# Side-chain replacements in a nanobody against a cupin protein

The target is a cupin type-2 domain-containing protein from Candidatus Edwardsbacteria, possibly represented here by a single domain. Its binding site spans several strands and their neighbouring loops.

Target sequence: MVTIETLDFNTAEKARKGVFSQPQALVNYLHLKQGQEVPKHLANADMVYLIVLQGEGVFNFEEKDHVMKHGQLAAVTRGTPMHITNQRPEDLGFLVIKTPNPEIE

Starting nanobody: QVQLVESGGGLVQPGGSLRLSCVDSRSIISRYDMNWYRQAPGKERELVAALLTDGMLFYADSVKGRFTISRDNAKNTVYLQMRDLKPEDTAVYYCNLLRSGEDGLGPWGQGTQVTVSS

In silico complex, binder last:
Amino acid sequence: MVTIETLDFNTAEKARKGVFSQPQALVNYLHLKQGQEVPKHLANADMVYLIVLQGEGVFNFEEKDHVMKHGQLAAVTRGTPMHITNQRPEDLGFLVIKTPNPEIE
Amino acid sequence: QVQLVESGGGLVQPGGSLRLSCVDSRSIISRYDMNWYRQAPGKERELVAALLTDGMLFYADSVKGRFTISRDNAKNTVYLQMRDLKPEDTAVYYCNLLRSGEDGLGPWGQGTQVTVSS
Repeated sequence: MVTIETLDFNTAEKARKGVFSQPQALVNYLHLKQGQEVPKHLANADMVYLIVLQGEGVFNFEEKDHVMKHGQLAAVTRGTPMHITNQRPEDLGFLVIKTPNPEIE
Repeated sequence: QVQLVESGGGLVQPGGSLRLSCVDSRSIISRYDMNWYRQAPGKERELVAALLTDGMLFYADSVKGRFTISRDNAKNTVYLQMRDLKPEDTAVYYCNLLRSGEDGLGPWGQGTQVTVSS
């Protein structure tokens, strides 16, 4: 089975969009306007991949800031503290991929 | 909307103890990571404690050894036991569950005020 989804990078507000959800992986798209954030929290899947598709954000992992822009990606393991902010006027859009899917019941 | 309700705050002297509670009427708490945050006036919200679904624990360095996060599945309630409280612990405390796609984005409840002063 093949499923194709299209992301809308032109949104007026902070957004989370569920893209795919299977037992193997959860794929979400997050969209942050200037000054918006994902508050500090711990990675909640064995692996969490963060892939920047648009813009530039500050990704704090384990008390260390990383400026990440489109084309860059990070892999973090369960329990890693992370905090994401958009300090730029341009929108930040990124994928969050969690493996295995932490939400399958 | 998520209906998280925090309670158990109050005024306490240095060295005292409080137990904060968080109830979520719409979630089975054992299926989600549980987080406590706090925000003091003029400061950013900080993660204080977390209990992941696999039992992994996190405590901020400033509270390690003094605070204990736990849950009671029968009451569907998350607790933060605070001991040896210090003036620096004065803040509004919030709980938050990580739900599908939430990743700490909110919404936030009203929180519960903890004030530590002599």

None of these binders has been made or assayed: all structures and binding effects are computed. Numbering runs sequentially along each chain and follows no antibody scheme.

Initially, the nanobody's framework meets target P39 and K40, CDR2 covers target L42 and R78, and CDR3 reaches across to target K14 and K98. Each step modifies the reference, meaning the best design so far, and is compared with it.

## 1. L52->D

Binder L52, in CDR2, lies against target L42 and R78. The variant is annotated as affinity-lowering in the prediction and is set aside. No reliable pose emerges, so its contacts cannot be read, but a carboxylate is plausibly a poor neighbour for the target's leucine.

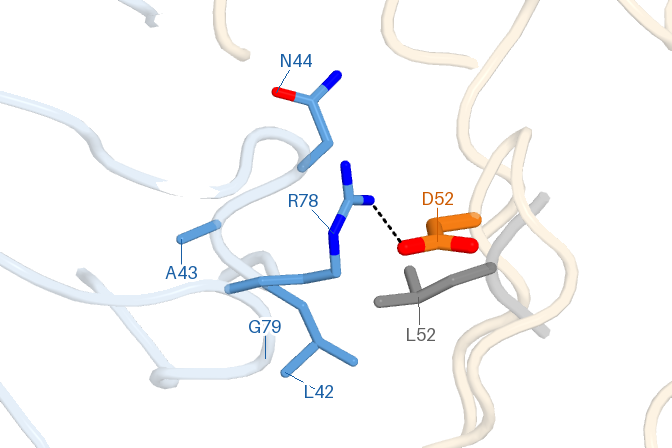
L52->D near target L42 and R78, with the old side chain gray, the new one orange and target residues blue. Throughout, dashed lines are the polar contacts of just the one model drawn; only those that persist from model to model count as bonds in the text.

## 2. D54->Q, G101->E and D103->L

Binder D54 and D103 form salt bridges with target R78 and K98, respectively, while the G101 backbone hydrogen-bonds to target R16 and E103. In a word, the predicted effect is neutral, and the reference stands. Binder Q54 hydrogen-bonds to target R78, L103 meets target V38, and E101 touches target R16 but approaches the like-charged target E103. Gains and losses may cancel.

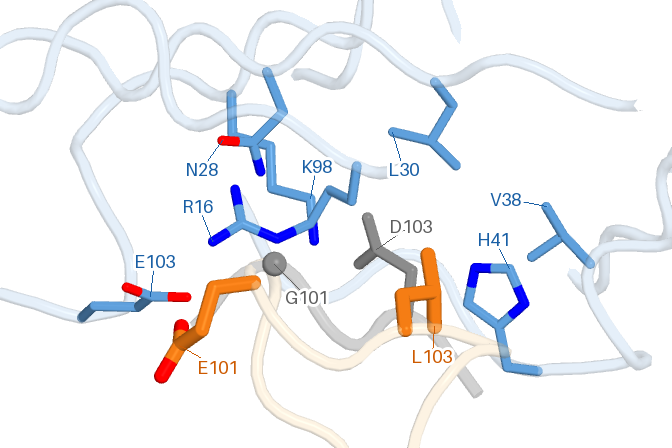
G101->E and D103->L near target R16, V38, K98 and E103.

## 3. S100->P and G104->L

In CDR3, S100 contacts target E103, and G104 only grazes target P39. The variant shows greatly improved predicted binding and becomes the reference.

Binder P100 rests against target P102, and the backbones of binder P100 and E102 hydrogen-bond to target N44 and K98. Binder L104 reaches target K14, R16, L30 and V38, partly displacing binder L105. Proline may stiffen the loop while leucine buries nonpolar surface, though this step cannot separate their contributions.

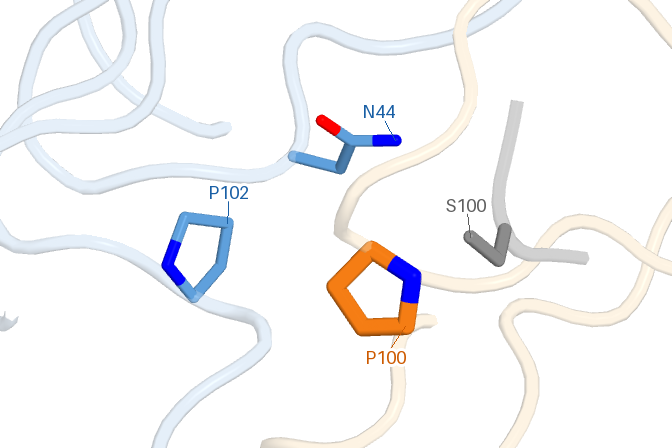
S100->P near target N44 and P102, with the old binder laid onto the new pose.

## 4. L98->A, D103->R and L104->W

Binder L98 touches target H41, D103 contacts target L30 and pairs with target K98, and L104 occupies its patch around target V38. Introducing these replacements sharply lowers predicted affinity, so none is kept. Binder A98 has no stable partner, W104 retains only target K14, and R103 meets target H41 but brings positive charge near target K98. Repulsion and lost packing probably both contribute.

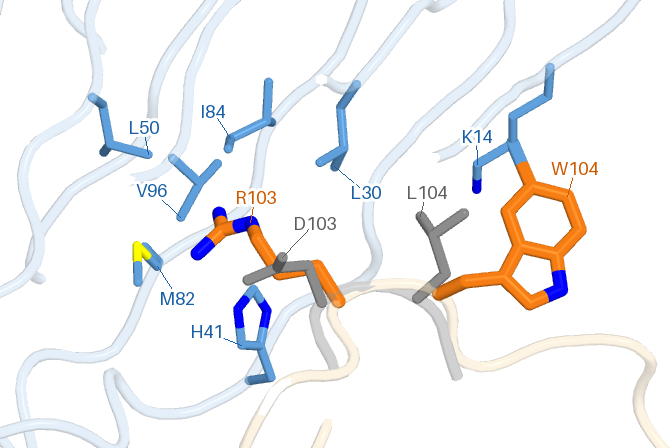
D103->R and L104->W near target K14, L30 and H41.

## 5. L104->M

Binder L104 contacts target K14, R16, L30 and V38. The binder bearing methionine is expected to engage the target about as tightly as the reference, which is retained. M104 merely brushes target E37 and V38, and binder E102 loses a salt bridge to target R16. These losses do not explain the unchanged outcome.

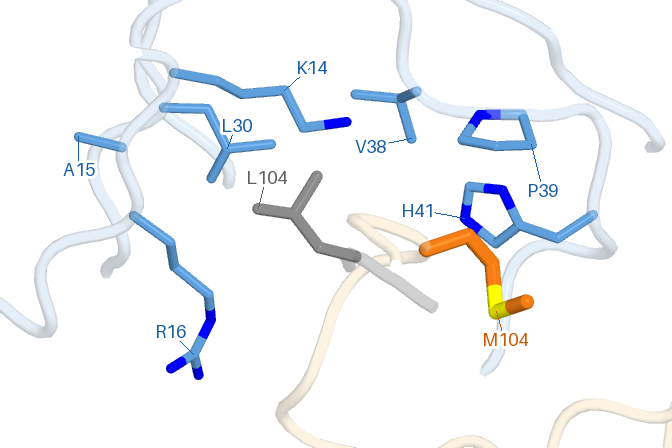
L104->M near target K14, R16, L30 and V38.

## 6. L104->F

The same leucine, lying between target K14, R16, L30 and V38, becomes aromatic. This variant is annotated as affinity-preserving in the model, and leucine stays. Binder F104 settles against target P39 while binder L105 takes up target K14, although binder L98 leaves target H41. The loop seems able to accommodate different hydrophobic residues by rearranging.

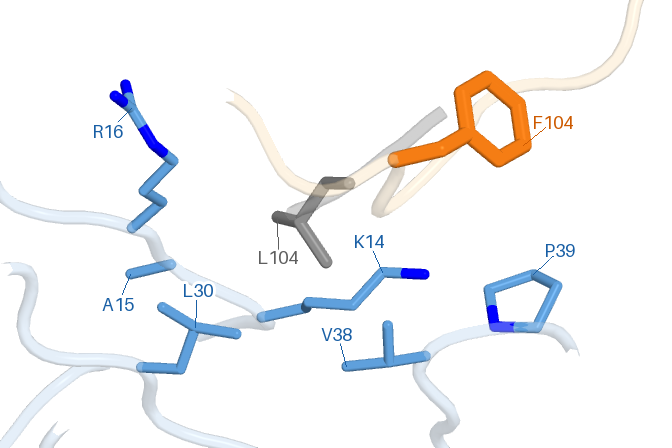
L104->F near target K14, V38 and P39.

## 7. D54->S

Binder D54, in CDR2, forms a salt bridge with target R78. Summed up in a word, predicted binding is better, and S54 enters the reference. Serine scarcely reaches the arginine, while binder E102 switches its salt bridge from target R16 to K17. The local contacts do not explain the gain, but they suggest that the bridge to R78 is dispensable.

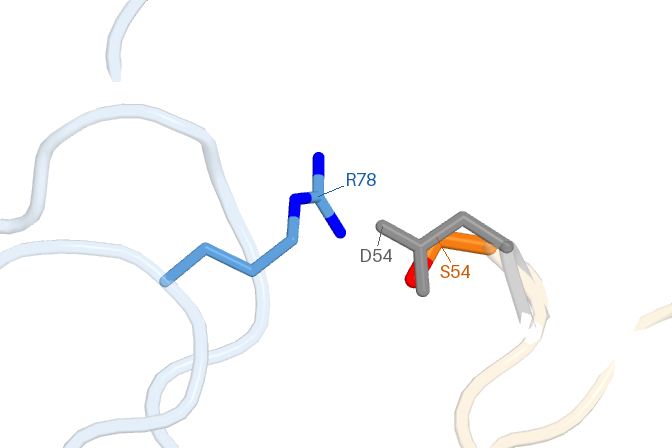
D54->S beside target R78.

## 8. S54->D, F58->W and R99->S

Binder S54 and R99 make only glancing contact with target R78 and N44, respectively, while F58 lies against target L42 and P81. The variant shows improved predicted binding, and all three replacements are carried forward.

The restored D54 pairs with target R78 again, and S99 remains marginal. Binder W58 keeps the phenylalanine's partners and adds target K40. A broader ring covering more surface is an attractive explanation, but no variant isolates it.

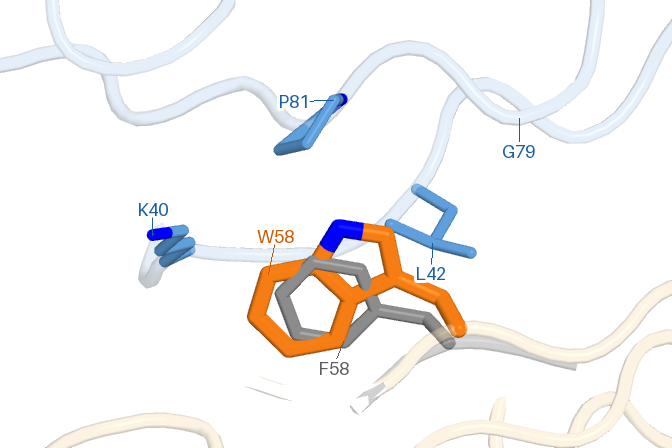
F58->W near target K40, L42 and P81.

## 9. I28->N

Binder I28, in CDR1, has no persistent target contact. Introducing asparagine leaves predicted affinity about the same, and the reference is unchanged. The new side chain also stays clear of the target, which probably explains the indifference.

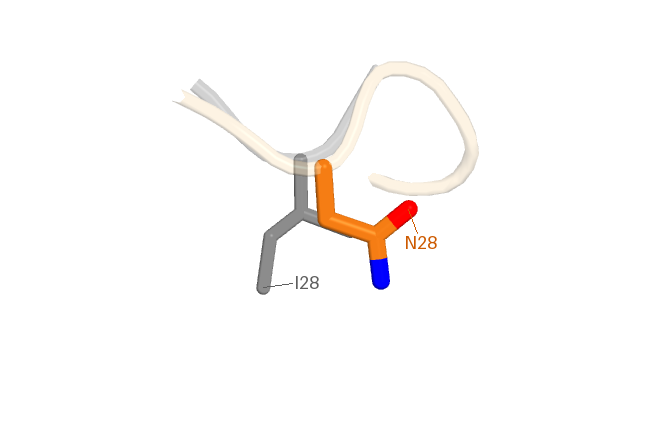
I28->N, with no target residue close enough to draw.

## 10. L104->R and L105->R

Binder L104 now touches target K14 and V38, and L105 touches target P39. The binder bearing both arginines is predicted to engage far less tightly than the reference and is discarded. R104 contacts target A15 instead, while R105 keeps target P39 and hydrogen-bonds to target H41. Binder E102 loses contacts with target K17 and K98. Added positive charge probably suits this partly nonpolar, lysine-bordered surface poorly.

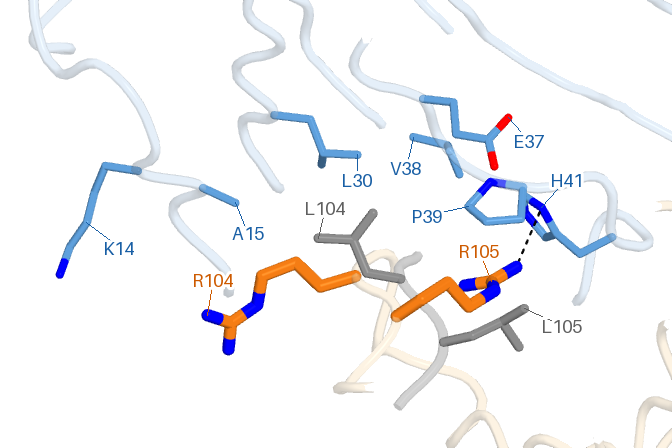
L104->R and L105->R near target K14, A15, V38, P39 and H41.

## 11. L52->D, D54->N and E102->A

Binder L52 contacts target L42 and R78, while D54 and E102 form salt bridges with target R78 and K17, respectively. The variant is annotated as strongly affinity-lowering in the prediction and is dropped. Binder D52 and N54 only skim target R78. A102 preserves the backbone bonds to target N44 and K98 but loses target K17. Step 1 implicates D52, and the missing salt bridges may add to the cost.

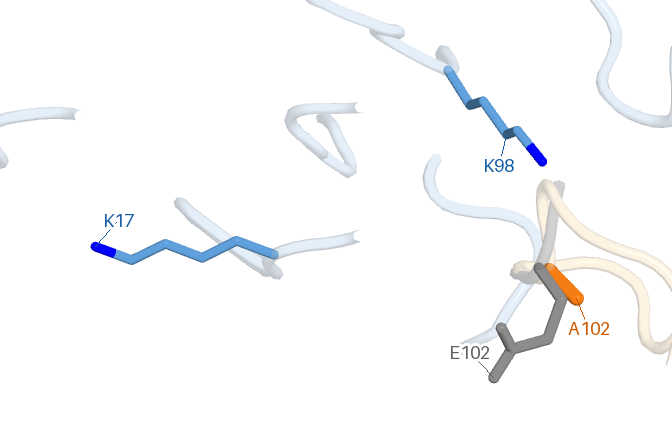
E102->A near target K17 and K98.

## 12. S99->W, G101->Y and L104->A

Binder S99 brushes target N44 and E103, the G101 backbone bonds to target N28, and L104 contacts target K14 and V38. In brief, predicted binding is much worse, so the reference holds. Binder Y101 gains target L26 and E103, but W99 finds no lasting partner and A104 hardly reaches target R16. Binder P100 also loses its bond to target N44. The added bulk apparently cannot offset lost packing and a disturbed loop.

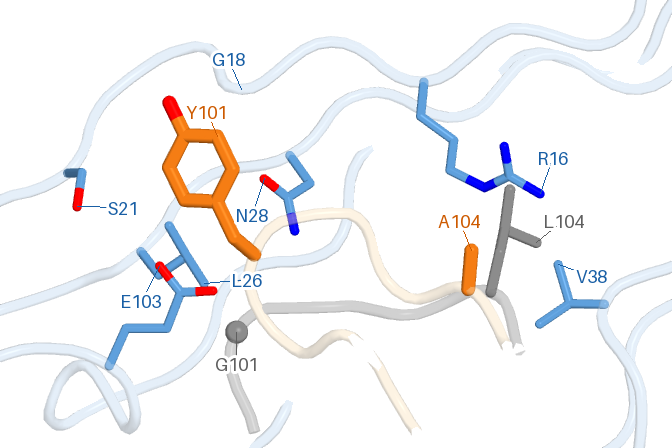
G101->Y and L104->A near target R16, L26, N28, V38 and E103.

## 13. S99->L and L104->T

Binder S99 sits at the fringe of target N44 and E103, and L104 rests against target K14 and V38. The variant shows reduced predicted binding and is not kept. Binder L99 remains peripheral, and T104 makes no steady contact. Threonine may be too short and polar here, although its effect is not isolated.

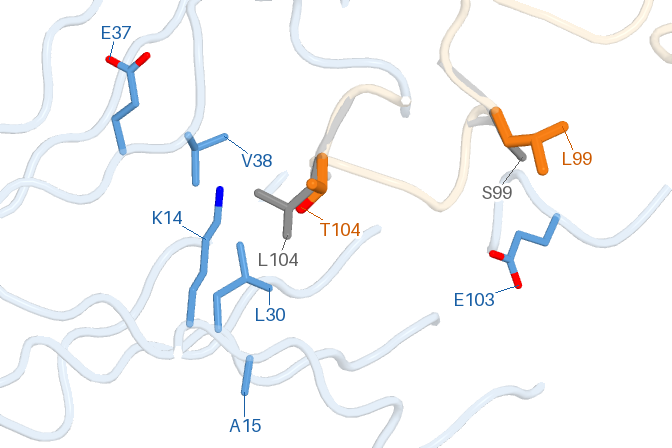
S99->L and L104->T near target K14, V38 and E103.

## 14. P100->E

Binder P100 touches target P102 and bonds through its backbone to target N44 and K98. Introducing glutamate lowers predicted affinity, so proline stays. Binder E100 still touches target P102 but lacks those bonds and approaches the like-charged target E105. Losing proline's backbone restraint may matter alongside the repulsion.

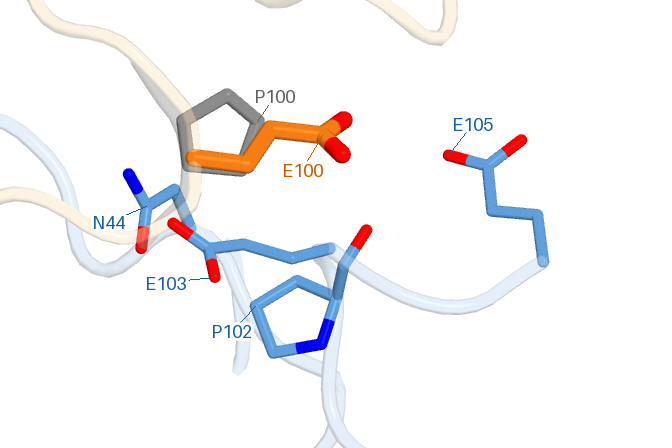
P100->E near target N44, P102, E103 and E105.

## 15. L98->T

Binder L98, at the base of CDR3, lies against target H41. The binder bearing threonine is expected to engage less tightly than the reference and is passed over. T98 makes no sustained contact, and binder E102 loses target K17. Like alanine in step 4, threonine appears too short to cover the histidine.

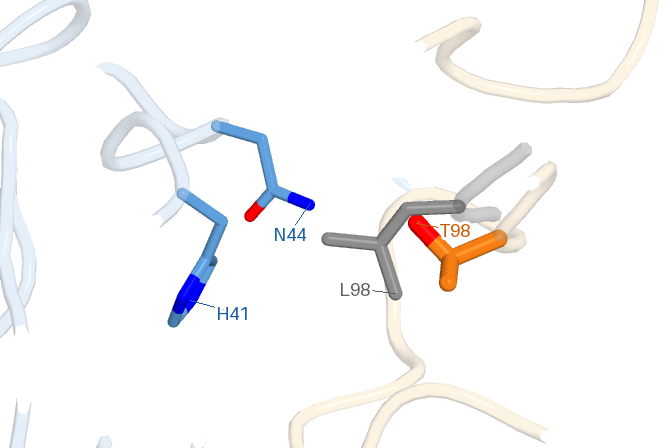
L98->T near target H41 and N44.

## 16. P100->Q and G101->E

The backbone of binder P100 bonds to target N44 and K98, and that of G101 to target N28. The variant is annotated as affinity-lowering in the model and is not adopted.

Binder Q100 hydrogen-bonds to target N28, N44 and K98, and E101 touches target N28. However, the pose shifts: binder L52 and D54 no longer lie against target R78, and W58 leaves target K40. New bonds in CDR3 seem to come at the expense of CDR2 packing.

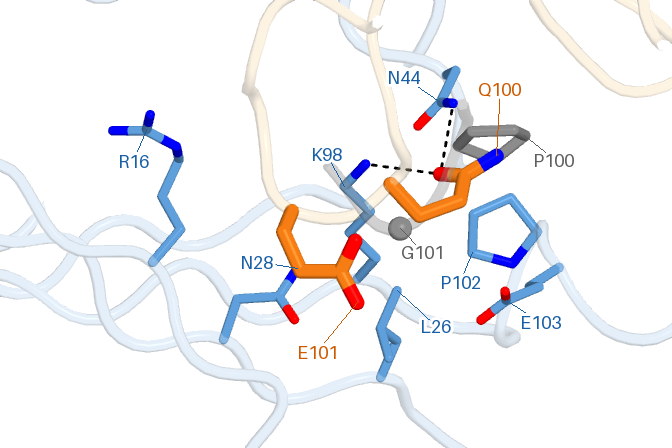
P100->Q and G101->E near target N28, N44 and K98, with the old binder laid onto the new pose.

## What the target asks of a binder

The best design is the reference from step 8, carrying F58->W, R99->S, S100->P and G104->L. Its interface is confidently modelled, and its predicted binding is far better than that of the starting nanobody.

Final nanobody: QVQLVESGGGLVQPGGSLRLSCVDSRSIISRYDMNWYRQAPGKERELVAALLTDGMLWYADSVKGRFTISRDNAKNTVYLQMRDLKPEDTAVYYCNLLSPGEDLLGPWGQGTQVTVSS

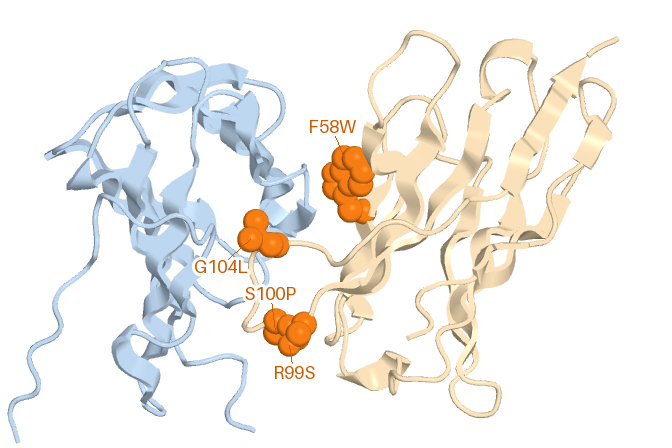
The final complex, with the target pale blue, the binder pale orange and side chains that differ from the start as orange spheres.

In CDR2, the predictions favor nonpolar cover for target L42 and its surroundings, supplied by binder L52 and W58. Framework Y37 and L47 meet target K40, though neither was varied. Binder position 54 need not be acidic.

In CDR3, they favor leucine at binder position 98 against target H41, proline at 100 to present the backbone to target N44 and K98, and a sizeable hydrophobe at 104, where leucine, methionine and phenylalanine fare alike. Acidic binder residues 102 and 103 complement target K17 and K98, although neither is tested alone.

The predictions disfavor aspartate at binder position 52, shortening at 98 and glutamate at 100. On the weaker evidence of combined replacements, they also disfavor small or polar residues at 104, tryptophan there, and arginine at 103 to 105.